Side-chain substitutions in a minibinder against a Streptomyces nucleic acid-binding protein

How can a small protein grip a mostly helical surface where arginines, glutamates and histidines mingle with serines and small nonpolar side chains? Covering a polar group strips away its water, a cost that new interactions must repay. This is the problem that a site on a Streptomyces nucleic acid-binding protein poses for an 82-residue minibinder.

Target sequence: MATTYDFPSDLRAGQEELHQVRAELSALLKRLPWSVEPLDGFSDDGGWRKVERPASPGWSADEQAEVEKLRRREHELAVFVSTHRYWSELSGSDRVEARSQLKHAHETPEGPEDAADSRPS

Starting binder: LEEWFKDLMGNLIPVQSKAENGEPATLEALEDNAEGLFQDFAAILDVVKREEHPDESLARRIRRALRRVRRFMRALARLRNQ

Co-folded model of the target and the binder:
Amino acid sequence: MATTYDFPSDLRAGQEELHQVRAELSALLKRLPWSVEPLDGFSDDGGWRKVERPASPGWSADEQAEVEKLRRREHELAVFVSTHRYWSELSGSDRVEARSQLKHAHETPEGPEDAADSRPS
Amino acid sequence: LEEWFKDLMGNLIPVQSKAENGEPATLEALEDNAEGLFQDFAAILDVVKREEHPDESLARRIRRALRRVRRFMRALARLRNQ
Repeated sequence: MATTYDFPSDLRAGQEELHQVRAELSALLKRLPWSVEPLDGFSDDGGWRKVERPASPGWSADEQAEVEKLRRREHELAVFVSTHRYWSELSGSDRVEARSQLKHAHETPEGPEDAADSRPS
Repeated sequence: LEEWFKDLMGNLIPVQSKAENGEPATLEALEDNAEGLFQDFAAILDVVKREEHPDESLARRIRRALRRVRRFMRALARLRNQ
């Protein structure tokens, strides 16, 4: 059984939001056109295999702004987590283990209970 | 961004040292740390490259750090096979 670490609440909350932001950014990027810039499509059906690339409308200004907003928040949170003072309280081996546990804290499989997240007090 | 890069380098050096010295960190924990550092260095690089006036010096240093982390991850994979 690995050592259990008591993360400060701000550090734990920061890591949780970082995971949420990263997930939202990933989902958004998957929904957006394959290229940021508008590009003409082409097709070539004279060869052994039909080759097509659909035109890409690029990303709208609103889409680009939303991606930028998420990236900025991701970077703010990643900085906050990676540079937190708590890490200086741990020895080298404990620090390595603790960072791994924090990274997986949102994945805690202790069942469907979200008591810690849903119970403020 | 420069401060964040410096802090990540400060995190990377101890992780590599523990792995090289056979310290009692689990291989899984070392791999998790390396993956996290790779993600964070990649995120900084994306920010720098998207700036109106990219800091090319910082970008080069970040790319070197990414290569260092990749090399470290390969070393961890070799240890896993032993």

Every structure and outcome here reflects a computer model's view of the interface, not a laboratory measurement. Each mutant is compared with its parent, the best design so far. Target residues are marked as such; all others belong to the binder.

1. Problem: Is the mutant with W4->F and K18->V a stronger binder than the starting design? Solution: Yes, it is predicted to be far stronger. The start has no reliable docking position. Now, on the binder's first helix, F4 rests against target H75, A78, V79 and S82, while V18 covers target G92, S93 and V96. Both patches plausibly suit nonpolar side chains, though neither substitution can be credited alone. This mutant becomes the parent.

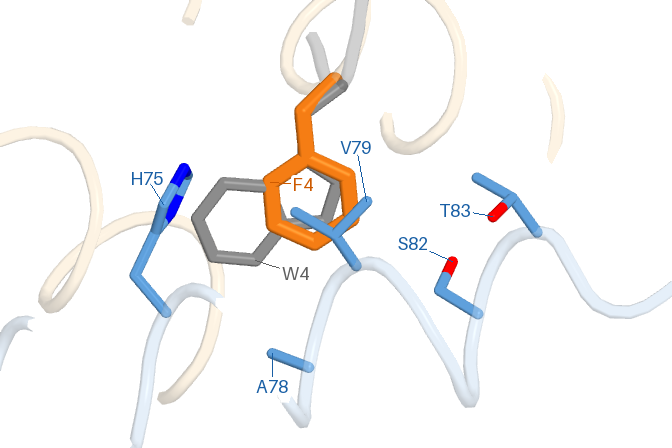
W4->F near target H75, A78, V79, S82 and T83, with the old side chain gray, the new one orange and target residues blue. Dashes in these pictures mark polar contacts in a single prediction; the discussion ignores those that don't recur across predictions.

2. Problem: What consequence do E23->D and V47->K have for binding? Solution: Predicted binding becomes much weaker. In the parent, loop residue E23 hydrogen-bonds to the backbone of target S93, and V47, on the second helix, meets target H75. The mutant cannot be placed reliably. Aspartate may fall short, or lysine may be repelled by nearby target arginines.

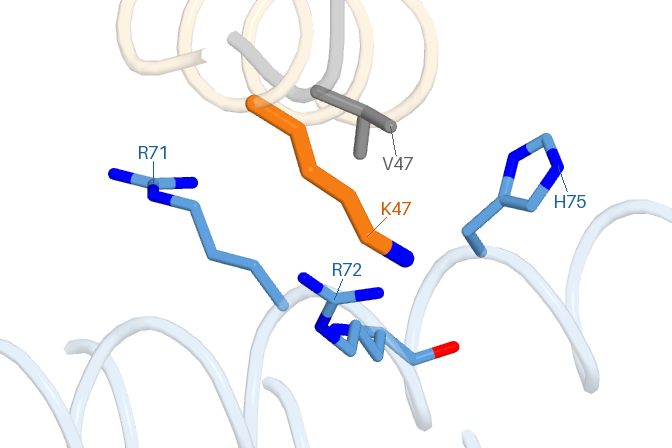
V47->K, overlaid on the parent's pose, near target R71, R72 and H75.

3. Problem: Is V18->M harmful or helpful? Solution: Neither, according to the prediction. Methionine covers the same target G92, S93 and V96, suggesting room for a longer nonpolar side chain. Hydrogen bonds from N11 to target R99 and from D32 to target K103 disappear without evident cost. The parent keeps V18.

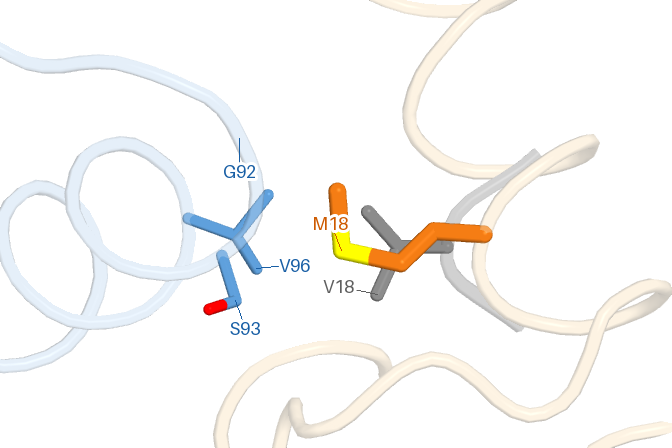
V18->M beside target G92, S93 and V96.

4. Problem: True or false: V18->Q with E28->Y weakens binding. Solution: True, modelled binding is far weaker. No convincing complex emerges. Glutamine puts a polar amide where valine or methionine fits against target V96, but the bulky tyrosine could also be responsible, replacing a glutamate that only grazes target S100 and H104.

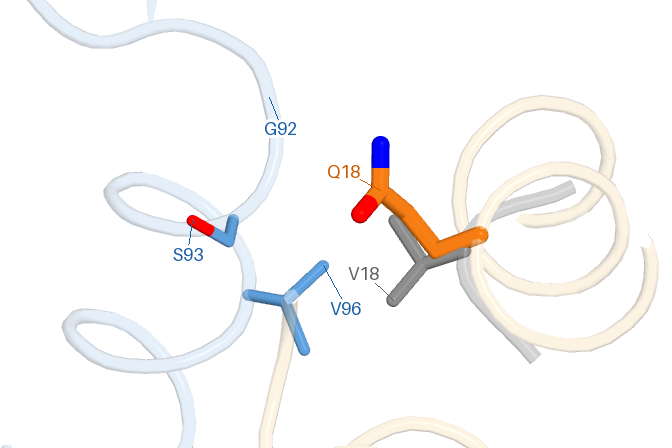
V18->Q with target G92, S93 and V96.

5. Problem: Does the mutant with G10->A and A25->V bind more strongly than the parent? Solution: No, the two are predicted to be equivalent. Position 10 makes no lasting target contact either way. In the loop, A25 skims target S93, V96 and E97; valine sits more snugly against the last two, to no evident benefit. Neither substitution is kept.

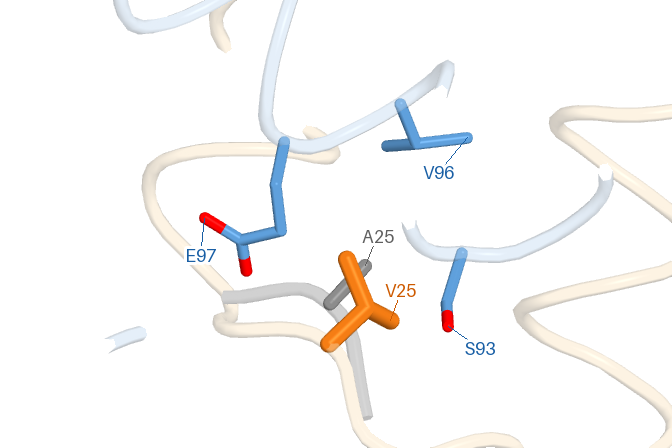
A25->V near target S93, V96 and E97.

6. Problem: What do L1->R and A25->I do to binding? Solution: Computed binding becomes much weaker. Position 1 loses its faint touch on target H75. Isoleucine presses against target S93 and V96, while target E97 loses its hydrogen bonds to T26 and its contact with A29. Larger than the tolerated valine, isoleucine may displace the loop, although the arginine could contribute.

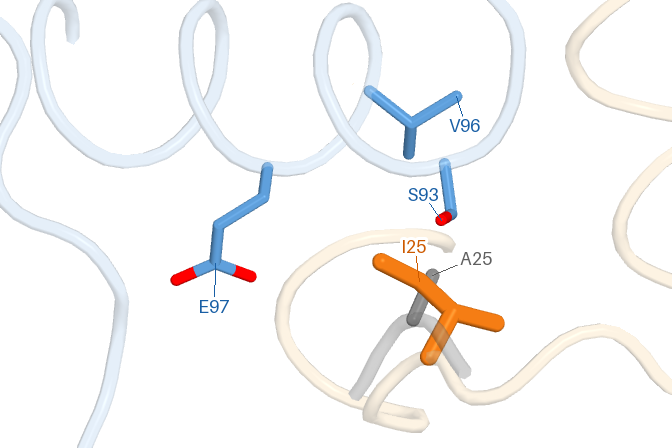
A25->I near target S93, V96 and E97.

7. Problem: Are V15->W and P24->H harmful or helpful? Solution: Very harmful, the model suggests. The parent's V15 brushes target V96 and its P24 leans on target S93, whereas the mutant finds no dependable fit. Tryptophan may crowd the interface, or losing proline may loosen the loop.

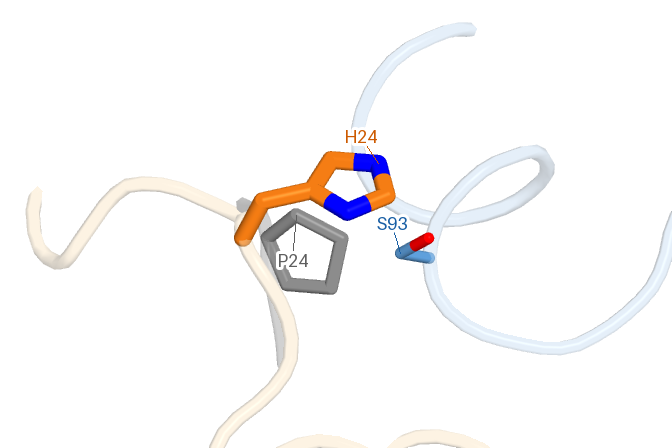
P24->H beside target S93.

8. Problem: True or false: D7->M with R50->Y makes a weaker binder. Solution: False; predicted binding barely shifts. Methionine lies against target T83, as aspartate does. Tyrosine removes a positive charge near target R71 but scarcely reaches that residue. Q39 gains hydrogen bonds to target R22 and K103, yet these apparent advantages yield no clear gain. The parent stays.

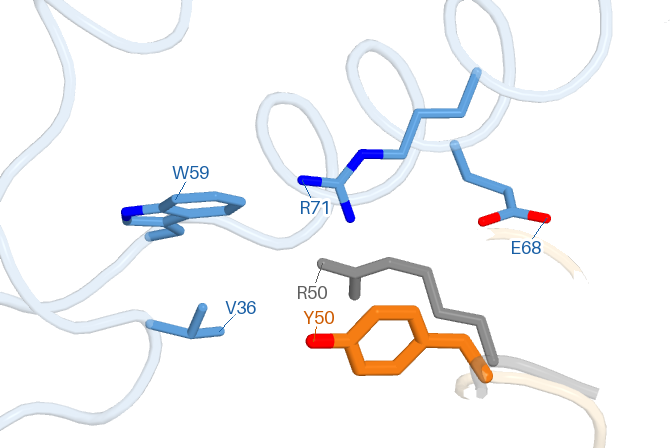
R50->Y among target V36, W59, E68 and R71.

9. Problem: Is the mutant with N11->H and Q39->Y a stronger binder than the parent? Solution: No, it is predicted to be far weaker. Local contacts do not explain this. Histidine preserves the hydrogen bond to target R99, adds one to the backbone of target S82 and touches target W87, while position 39 still meets target R22. Elsewhere, T26 loses a hydrogen bond to target E97, a possible cause shared with mutant 6.

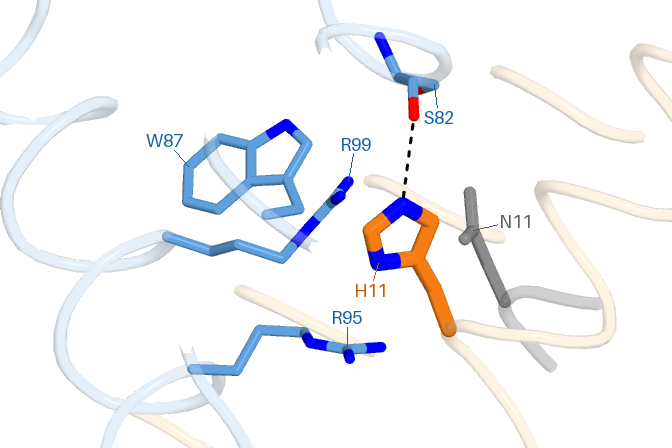
N11->H among target S82, W87, R95 and R99.

10. Problem: What consequence do E23->Y and D32->Y have? Solution: Modelled binding becomes much weaker. In the parent, E23 hydrogen-bonds to target S93, and D32 to target S100 and H104. With two tyrosines, the binder's placement is uncertain. Large rings probably cannot reproduce these close polar contacts, though the two effects cannot be separated.

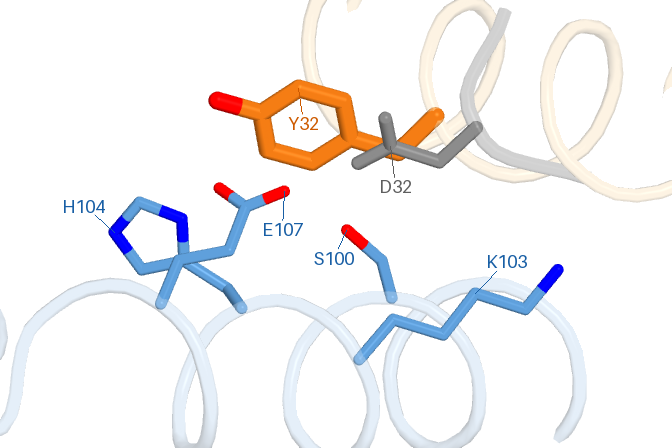
D32->Y near target S100, K103, H104 and E107.

11. Problem: Are V15->A and L30->M harmful or helpful? Solution: Strongly harmful, by prediction. Both original residues only graze target V96, so direct contacts hardly explain why the mutant lacks a credible docking position. The pair may instead support the packing of the binder's own helices.

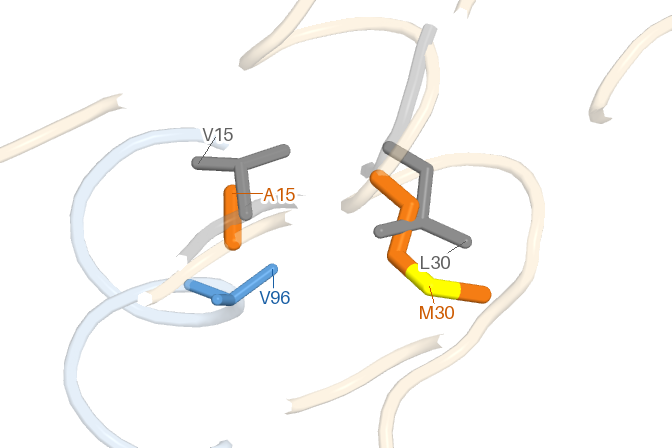
V15->A and L30->M around target V96.

12. Problem: True or false: P14->E weakens binding. Solution: False, predicted binding becomes stronger. Proline makes no persistent target contact, whereas glutamate forms a salt bridge with target R95 and a hydrogen bond to the backbone of target G92. Removing proline may also steady the first helix. Elsewhere, Q39 gains a hydrogen bond to target R22 and N11 loses one to target R99. E14 is carried forward.

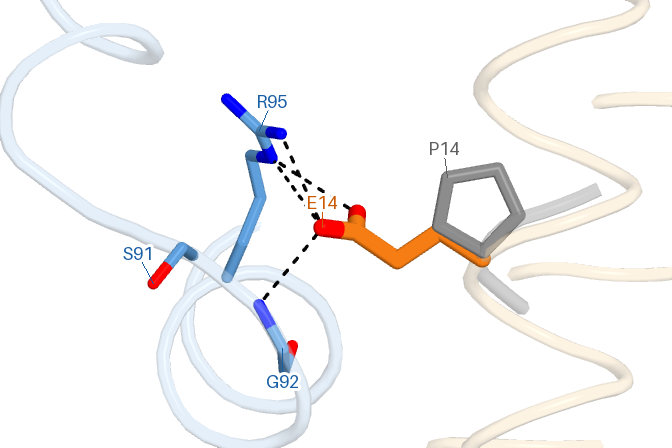
P14->E beside target S91, G92 and R95.

13. Problem: Does the mutant with E23->T and A25->T bind more strongly than the parent? Solution: No, it is computed to be about equal. T23 touches target S93 without glutamate's hydrogen bond, T25 settles against target E97, and a few other contacts lapse. The bond from position 23 therefore seems dispensable. The parent is unchanged.

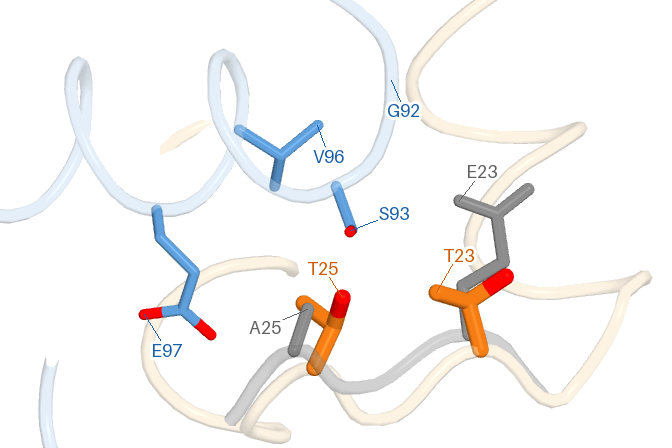
E23->T and A25->T near target G92, S93, V96 and E97.

14. Problem: How do I44->L and D46->W affect binding? Solution: Predicted binding becomes stronger. Position 46 trades a salt bridge with target R71 for broad contact across target E68, R71 and R72, whose long side chains plausibly offer a bed for the flat ring. Position 44 goes from no stable contact to brushing target H75, and may contribute too. Both substitutions join the parent.

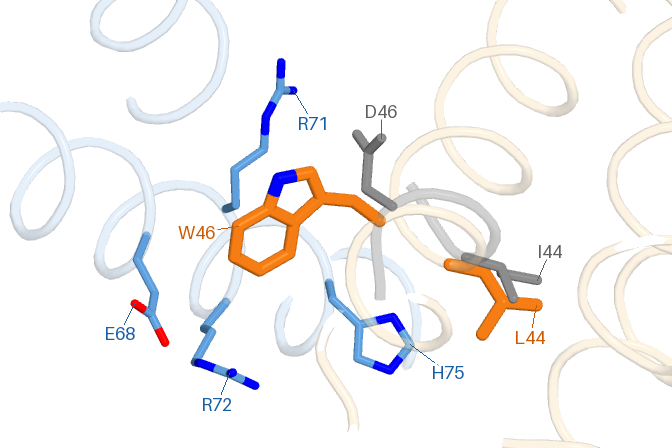
I44->L and D46->W near target E68, R71, R72 and H75.

15. Problem: Are F4->L and W46->N harmful or helpful? Solution: Very harmful, in the model. F4 spans target H75, A78, V79, S82 and T83, but leucine reaches only target V79. Of tryptophan's partners, asparagine retains only target R71. Hydrogen bonds to target S82 and R22 also vanish. Reduced aromatic coverage is the likely cause, at either position or both.

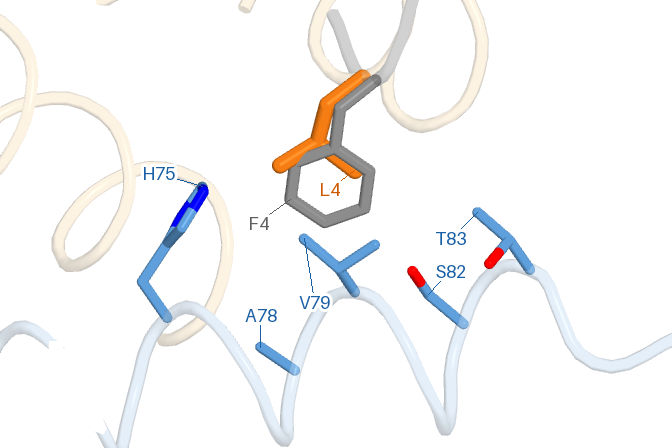
F4->L beside target H75, A78, V79, S82 and T83.

16. Problem: True or false: D7->K with A25->S makes a weaker binder. Solution: False; computed binding hardly moves. Lysine still touches target T83, but gives up a hydrogen bond to target S82 and approaches the like charges of target R95 and R99. Serine adds a hydrogen bond to target E97. These effects may cancel or simply be small. Neither substitution is retained.

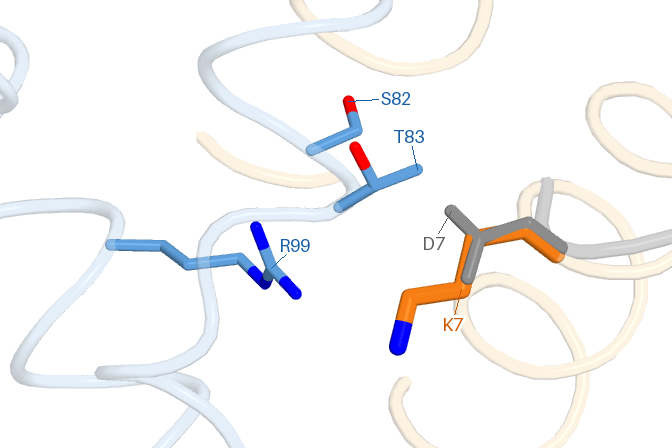
D7->K near target S82, T83 and R99.

17. Problem: Is the mutant with T26->S and Q39->L a stronger binder than the parent? Solution: No, it is predicted to be equivalent. Serine preserves threonine's hydrogen bonds to target E97, suggesting that the hydroxyl matters more than the methyl. Leucine stays against target R22 without glutamine's hydrogen bond. The parent stands.

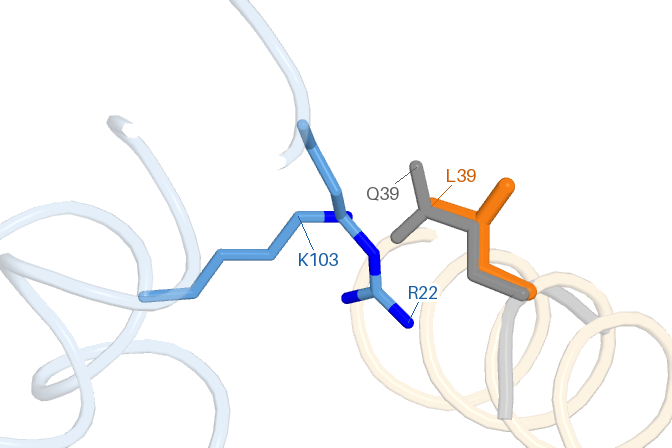
Q39->L near target R22 and K103.

The best design overall is mutant 14, which carries W4->F, P14->E, K18->V, I44->L and D46->W and is predicted to bind far more strongly than the start.

Final binder: LEEFFKDLMGNLIEVQSVAENGEPATLEALEDNAEGLFQDFAALLWVVKREEHPDESLARRIRRALRRVRRFMRALARLRNQ

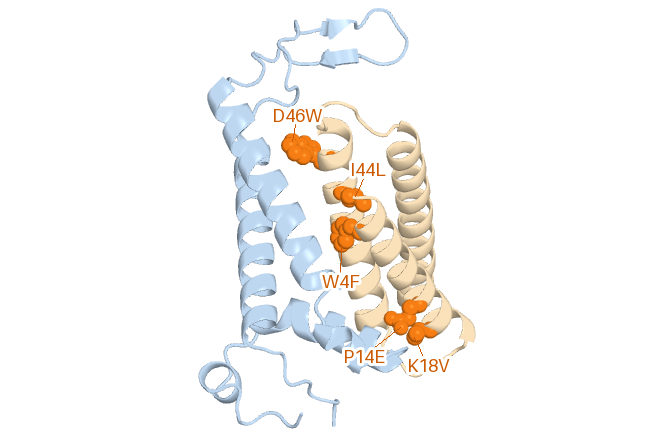
The final complex, with the target pale blue, the binder pale orange and side chains that differ from the start as orange spheres.

What does this target want from a binder? The predictions favor two aromatic anchors: F4 on the patch around target V79, and W46, tested together with L44, across target E68, R71 and R72. They also favor a nonpolar valine or methionine at position 18 and glutamate at 14, facing target R95. Around these, the best model pairs a small hydroxyl side chain at 26 with target E97, D32 with target S100 and H104, and D40 with target R22.

Positions 7 and 50 appear permissive, and position 25 accepts residues up to valine's size. The warnings come from paired substitutions, so each is tentative. The predictions disfavor shrinking the aromatic anchors, polar side chains at 18, lysine at 47, bulky replacements at 23 to 25 or 32, and disturbing V15 and L30.